Researcher: The target is glycine cleavage system protein H from Oceanobacillus halophilus, and the binder is a 63-residue minibinder.

Target sequence: MKLDWRGCMVRDNWKVTGDGLWIAKTMKGCRIGFTPKVVAKMGNIRFMELLTIGEIEEGEPLLIVETLKAVHEISVPISGEIVSINKKVFESPELLTDQAWIIQMTNVKDMEYQKLPDYKQVEWQIG

Starting binder: DEARIQRNRRRIRERLFRKLARRFSPPIVEGFEEAVRGLAGLSPQERFHQFIRLYRRAVEENQ

Computed backbone of the complex, before any changes:
């Protein structure tokens, strides 16, 4: 993970989804987390749990996040295989930040990845 | 906010149950339903959290 002079993640080659997930390509596949706006909007997280593991297709239910205000069902943004979770975040959801990855995937569909908007482009438009 | 959370919980439980019932055989679905009935004494919040954990377990054990 590259950091800039302020200690913030460098996200030049990252993708983003309409649901506010960021996706960072890795040597083995990709890592997925929440964008800054989604983390701020959710606030205090009461409960966070995966709905599935292993092979998954884009759009299938991935994750439940319950906050003090609402319950969110998050869909997986890309087809592939879920191979790990960030146990620290799942065990202690108050540790969630936009800099923390949530899940790691392999065998991701490159065509689906390439179709996603670039993170920097969307961040500017959102403000 | 409490009313919104309860509506969200109900909608999600219904959606997930339908998904599970379409995907898996009747004995698996019946086993899941029996486990969910075991949650009846818990608070609404704990029932929902345990429902999600039971759903994940059912998927993992049967896929």
């Amino acid at each position: 993970m590259k950091l800039d002079w302020r200690g913030c993640m460098v996200r030049d080659n990252w993708k983003v989804t309409g649901d506010g997930l960021w996706i960072a390509k890795t040597m083995k596949g990709c890592r997925i987390g929440f964008t800054p706006k989604v983390v701020a909007k959710m606030g205090n997280i009461r409960f966070m749990e995966l709905l599935t593991i292993g092979e998954i297709e884009e759009g299938e239910p991935l994750l439940i996040v319950e906050t003090l205000k609402a319950v969110h069902e998050i869909s997986v943004p890309i087809s592939g295989e879920i191979v790990s979770i960030n146990k620290k975040v799942f065990e202690s959801p108050e540790l969630l930040t936009d800099q923390a990855w949530i899940i790691q995937m392999t065998n991701v569909k490159d065509m689906e990845y390439q179709k996603l908007p670039d993170y920097k482009q969307v961040e500017w438009q959102i403000g | 906010d409490e009313a919104r959370i309860q509506r969200n919980r109900r909608r999600i439980r219904e959606r997930l149950f339908r998904k599970l019932a379409r995907r898996f055989s009747p004995p698996i679905v019946e086993g899941f339903e029996e486990a969910v009935r075991g949650l009846a004494g818990l608070s609404p919040q704990e029932r929902f959290h345990q429902f999600i954990r039971l759903y994940r377990r059912a998927v993992e054990e049967n896929q």

What is the site like?

Modeller: It spans strands and loops, where the target's hydrophobic Phe47, Leu51, Ile64 and Val71 lie among its charged Arg46, Glu49, Glu66 and Glu73. The binder meets it with helices 1 and 3. All structures and binding effects here are calculated, with none measured.

Researcher: What do Arg15Asn, Ile52Phe and Arg56Phe do?

Modeller: Predicted binding is stronger, so this becomes the incumbent. In helix 3, Phe56 gives up a salt bridge to target Glu49 but extends its packing from target Leu50 and Leu51 to Thr52 and Ile53, while Phe52 keeps the isoleucine's partners. In helix 1, Asn15 replaces a salt bridge to target Glu73 with a hydrogen bond. The ring's wider coverage at 56 may help, though no mutation is isolated.

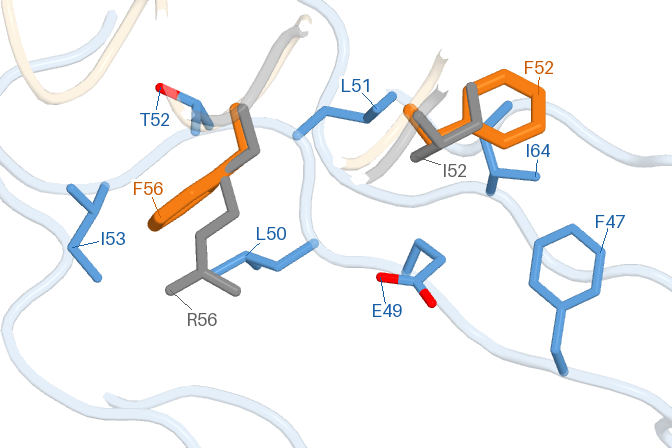
Ile52Phe and Arg56Phe beside target Phe47, Glu49, Leu51 and Ile53, with old side chains gray, new ones orange and target residues blue. Here and below, any dashes link polar atoms that lie close in one sampled model; the text goes by what most predictions agree on, which may be fewer bonds.

Researcher: Next, Ile12Met, Arg23Ile and Phe48Tyr?

Modeller: Predicted binding is far weaker, with no reliable placement of the binder. Its Ile12 and Phe48 both rest on target Val71 in the incumbent, whereas Arg23 is peripheral. A longer chain or an added hydroxyl may disturb that hydrophobic contact.

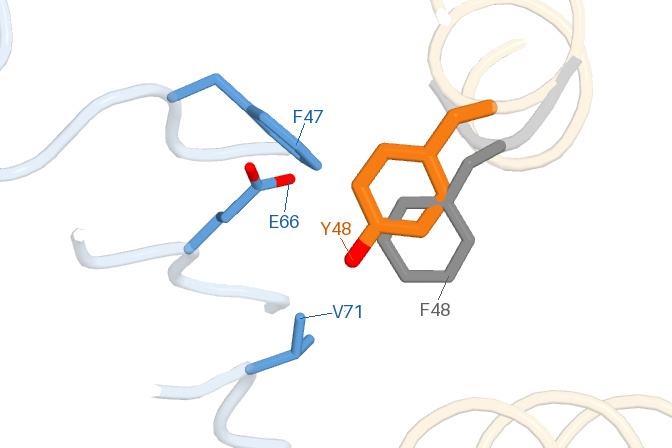
Phe48Tyr laid onto the incumbent's pose, near target Phe47, Glu66 and Val71.

Researcher: And Leu16Met alone?

Modeller: It makes predicted binding much weaker. Leu16, in helix 1, nestles against target Leu51, Pro61 and Ile64; with methionine the binder sits differently, and this residue meets target Glu49 instead. Leucine's branched shape seems to matter beyond its hydrophobicity.

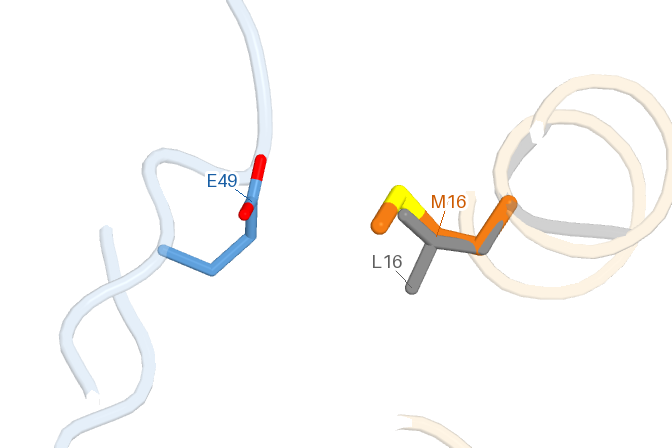
Leu16Met near target Glu49, with the old binder laid onto the new pose.

Researcher: What about Leu16Glu, Lys19Glu and Phe48Met?

Modeller: Much weaker predicted binding, and no dependable pose. Glu16 would put a charge into the hydrophobic patch that leucine covers, probably at a high cost. Position 19 also turns acidic beside target Pro61, and 48 loses its ring against target Val71, so the blame may be shared.

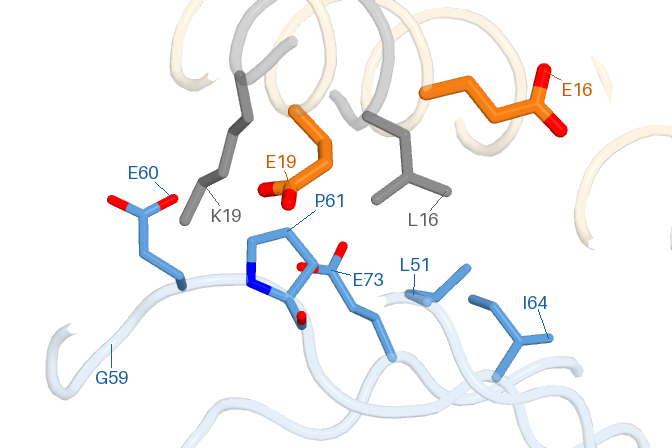
Lys19Glu and Leu16Glu laid onto the incumbent's pose, near target Leu51, Pro61, Ile64 and Glu73.

Researcher: How does Glu60Val fare?

Modeller: Predicted binding strengthens, and Val60 is carried forward. Late in helix 3, Glu60 lies against target Ile53, which valine only grazes. The contacts don't explain the gain, though removing an acid from beside a hydrophobic residue could help.

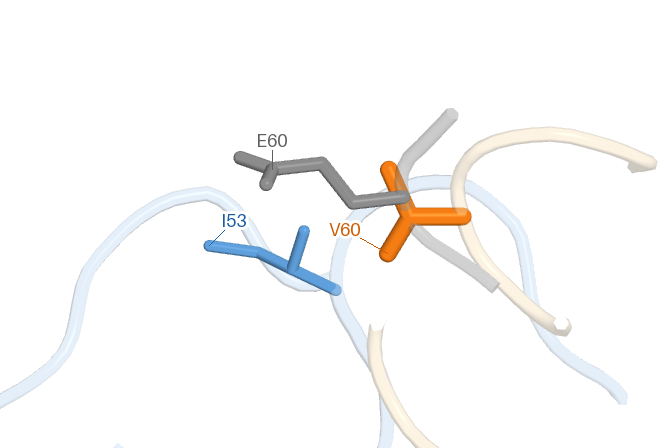
Glu60Val beside target Ile53.

Researcher: Then Lys19Leu, His49Lys and Phe52Ile?

Modeller: This round gives stronger predicted binding and a new incumbent. Leu19 stays on target Pro61 without the lysine's salt bridge to target Glu73. Lys49 loses the histidine's hydrogen bond to target Glu66 and lies along target Phe47 and Glu49, where a positive charge plausibly suits. The restored Ile52 touches target Glu49, Leu51 and Ile64, and binder Arg4 gains a backbone hydrogen bond to target Lys69. The credit can't be divided.

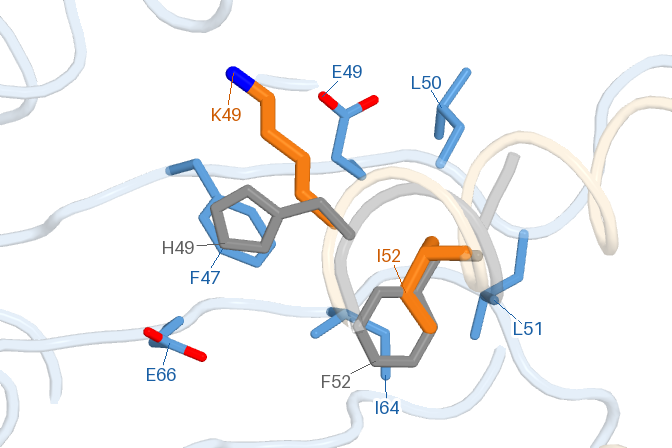
Phe52Ile and His49Lys near target Phe47, Glu49, Leu51, Ile64 and Glu66.

Researcher: What follows from Asp1Gln, Lys49His and Val59Ile?

Modeller: Predicted binding weakens. His49 regains its bond to target Glu66 but leaves target Glu49, Gln1 lets go of target Lys69, and Ile59 remains marginal. Binder Arg4 and Asn8 also lose their hydrogen bonds to the target backbone, so the start of helix 1 may be less secure.

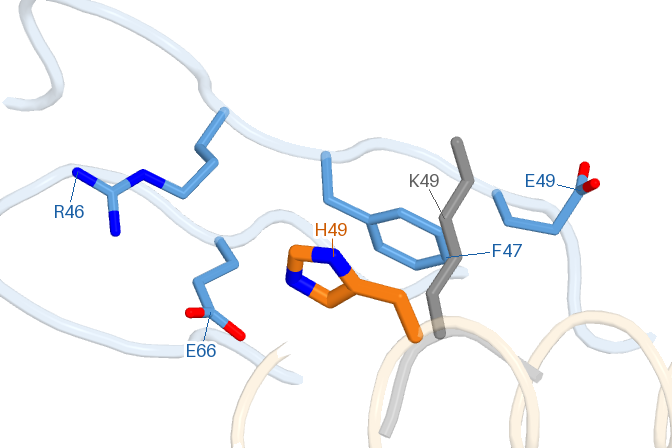
Lys49His near target Arg46, Phe47, Glu49 and Glu66.

Researcher: And Glu2Tyr, Asn8Val and Phe56Glu?

Modeller: Predicted binding is far weaker, and the binder's position becomes uncertain. Valine's side chain cannot make Asn8's hydrogen bond to the backbone of target Val71, and Glu56 would put an acid where the ring covers target Leu50 through Ile53. Either seems a likelier cause than the mutation of outlying Glu2.

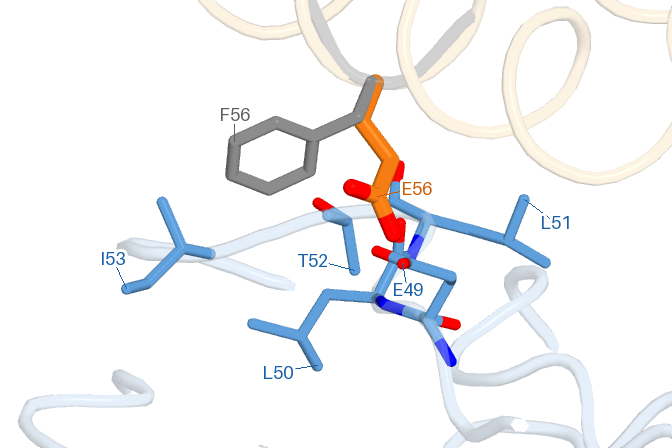
Phe56Glu laid onto the incumbent's pose, beside target Glu49 through Ile53.

Researcher: How about Ile5Glu, Arg9Lys and Leu19Glu?

Modeller: The result is weaker predicted binding. Glu5 bonds to the backbone of target Val71 but loses the isoleucine's packing on target Lys69, and binder Arg4 releases that loop too. Lys9 preserves the salt bridge to target Glu66, and Glu19 still meets target Pro61. Acids may be poor substitutes at these packing positions.

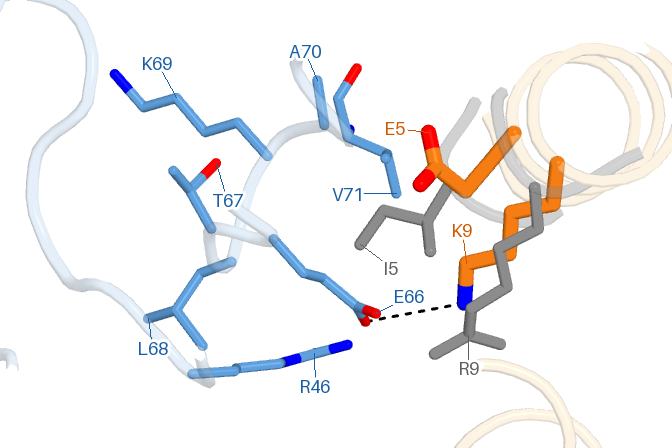
Ile5Glu and Arg9Lys near target Arg46, Glu66, Lys69, Ala70 and Val71.

Researcher: What does Asn8Gln do?

Modeller: Predicted binding is about the same, so Asn8 stays. The longer amide keeps the backbone hydrogen bond to target Val71 and reaches target Ala70, while binder Arg4 loses its hold on the target's Lys69 and Ala70. These effects may cancel.

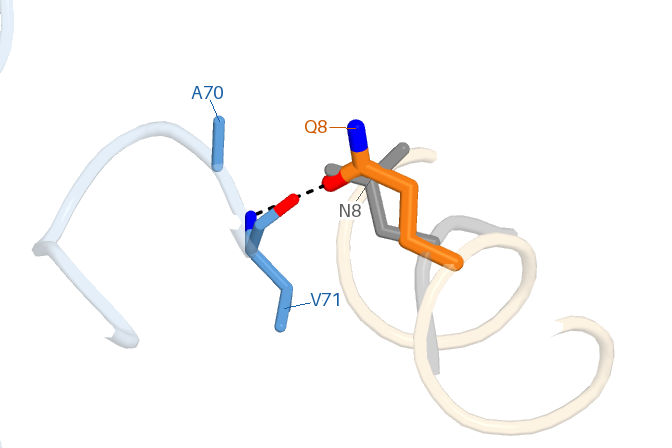
Asn8Gln beside target Ala70 and Val71.

Researcher: Next, Asp1Tyr, Arg9Lys and Phe56Leu?

Modeller: Predicted binding becomes much weaker. Tyr1 and Lys9 keep their respective target partners, Lys69 and Glu66, but Leu56 falls short of target Ile53, and binder Asn8 detaches from target Val71. Losses at both ends of the interface may add up.

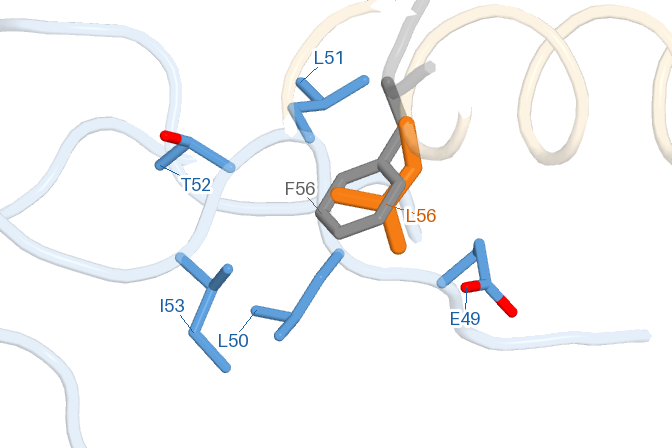
Phe56Leu beside target Glu49 through Ile53.

Researcher: And Leu19Val, Phe48Trp and Phe56Val?

Modeller: There is little change in predicted binding, and the incumbent stands. Val19 still touches target Pro61, while Val56 retains only target Leu51. Trp48 leaves target Val71 but stays on target Phe47 and Ile64 and hydrogen-bonds to Glu66, perhaps compensating. A ring at 56 is therefore dispensable in this combination.

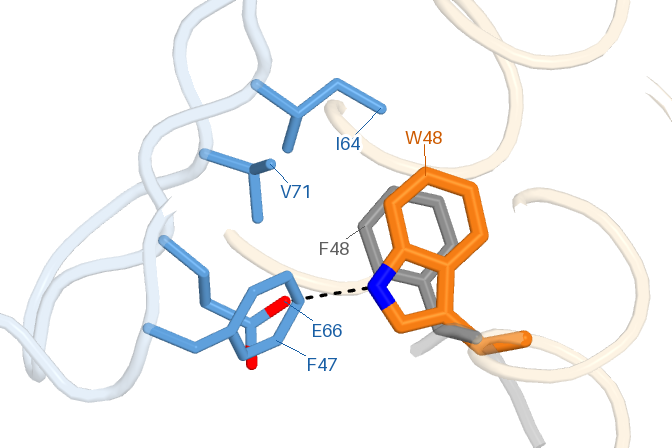
Phe48Trp near target Phe47, Ile64, Glu66 and Val71.

Researcher: What about Tyr55Phe?

Modeller: It leaves predicted binding essentially unchanged, and Tyr55 remains. Either ring lies against target Leu51, suggesting that the hydroxyl adds little.

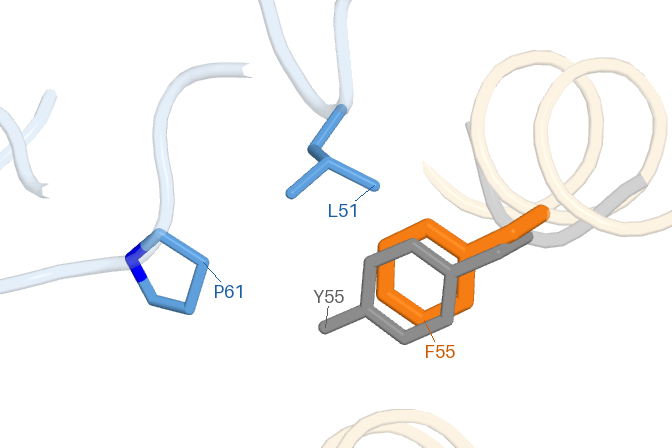
Tyr55Phe near target Leu51 and Pro61.

Researcher: Then Arg53Glu, Phe56Tyr and Val59Thr?

Modeller: Predicted binding is weaker. Tyr56 keeps the phenylalanine's partners, and Thr59 adds a backbone hydrogen bond to target Leu51. Glu53, however, loses the arginine's salt bridge to target Glu49, and binder Lys49 also leaves that acid. The charge reversal is the likeliest cause.

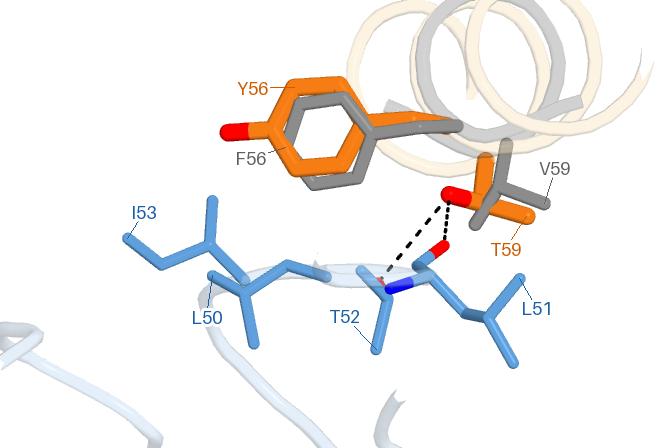
Phe56Tyr and Val59Thr beside target Leu50 through Ile53.

Researcher: And Arg53Lys?

Modeller: Predicted binding holds roughly level, so Arg53 is kept. Lysine makes the same salt bridge to target Glu49, suggesting that the charge matters more than which residue supplies it.

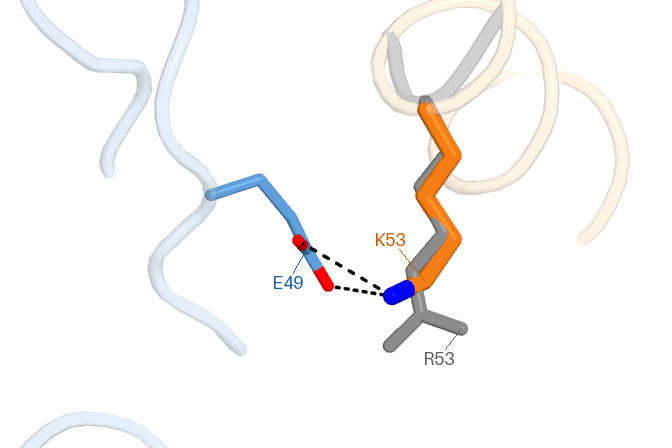
Arg53Lys beside target Glu49.

Researcher: How do Lys49Glu, Val59Ala and Gln63Asn fare?

Modeller: They give far weaker predicted binding. The binder's new Glu49 sits close to target Glu66, and binder Arg53 stops packing against target Glu49. Positions 59 and 63 have little contact to lose, so repulsion between acids is a plausible explanation.

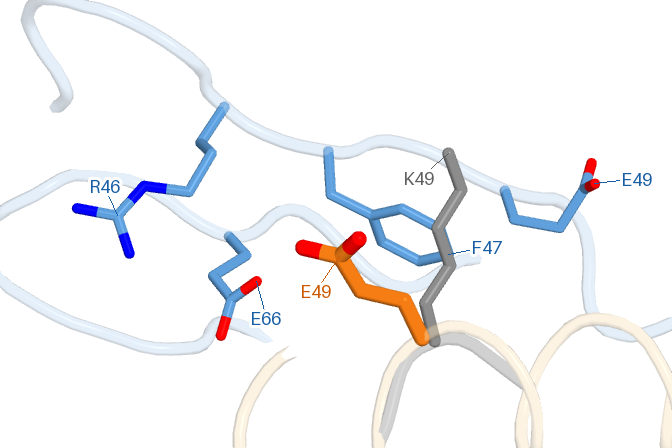
Lys49Glu near target Arg46, Phe47, Glu49 and Glu66.

Researcher: What about Arg9Ile, Arg11Lys and Leu16Val?

Modeller: Predicted binding is much weaker, with no trustworthy pose. Ile9 cannot form the salt bridge to target Glu66, and the shorter Val16 may not reach target Leu51 and Pro61. Arg11 only brushes target Val71, so its mutation probably matters less.

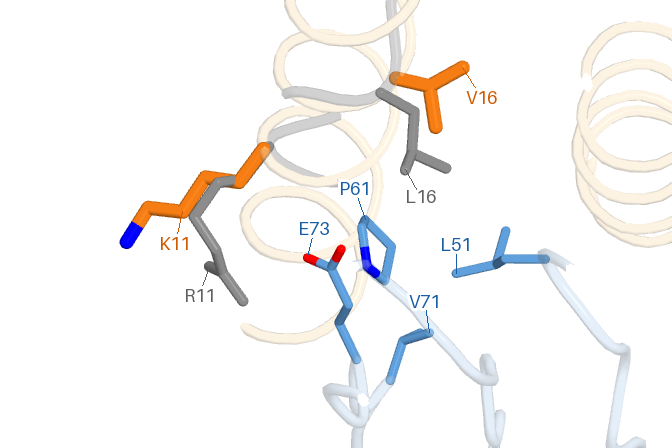
Leu16Val and Arg11Lys laid onto the incumbent's pose, near target Leu51, Pro61, Val71 and Glu73.

Researcher: Which design is best overall?

Modeller: The incumbent from round six, carrying Arg15Asn, Lys19Leu, His49Lys, Arg56Phe and Glu60Val. Its predicted binding is far stronger than the starting binder's, and its interface is modelled with confidence.

Final binder: DEARIQRNRRRIRENLFRLLARRFSPPIVEGFEEAVRGLAGLSPQERFKQFIRLYFRAVVENQ

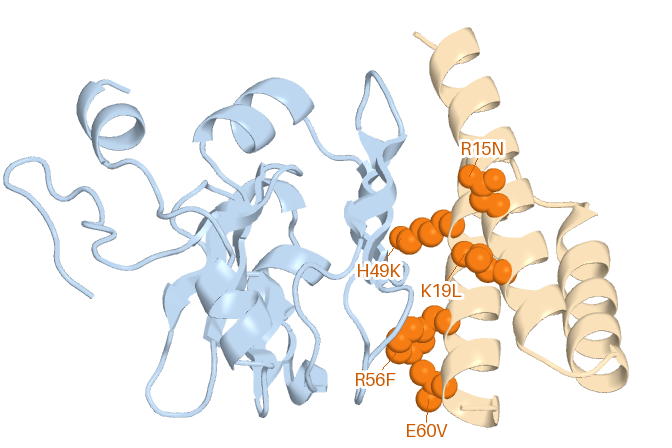
The final complex, with the target pale blue, the binder pale orange and side chains that differ from the start as orange spheres.

Researcher: So what does this target want from a binder?

Modeller: The predictions favor a hydrophobic centre, with binder Ile12, Leu16, Phe48 and Ile52 covering target Leu51, Pro61, Ile64 and Val71, flanked by Leu19 and a ring at 55. Leucine at 16 has the clearest support, since even methionine fares badly. Phe56 extends the coverage to target Ile53, and valine is preferred to glutamate at 60.

Around that centre, they favor positive side chains at binder 9, 49 and 53, facing target Glu66 and Glu49, and an amide at 8 for the backbone of target Val71. Designs with new acids at binder 5, 16, 19, 49, 53 or 56 all have weaker predicted binding, so those are best avoided, though each appears only alongside other mutations.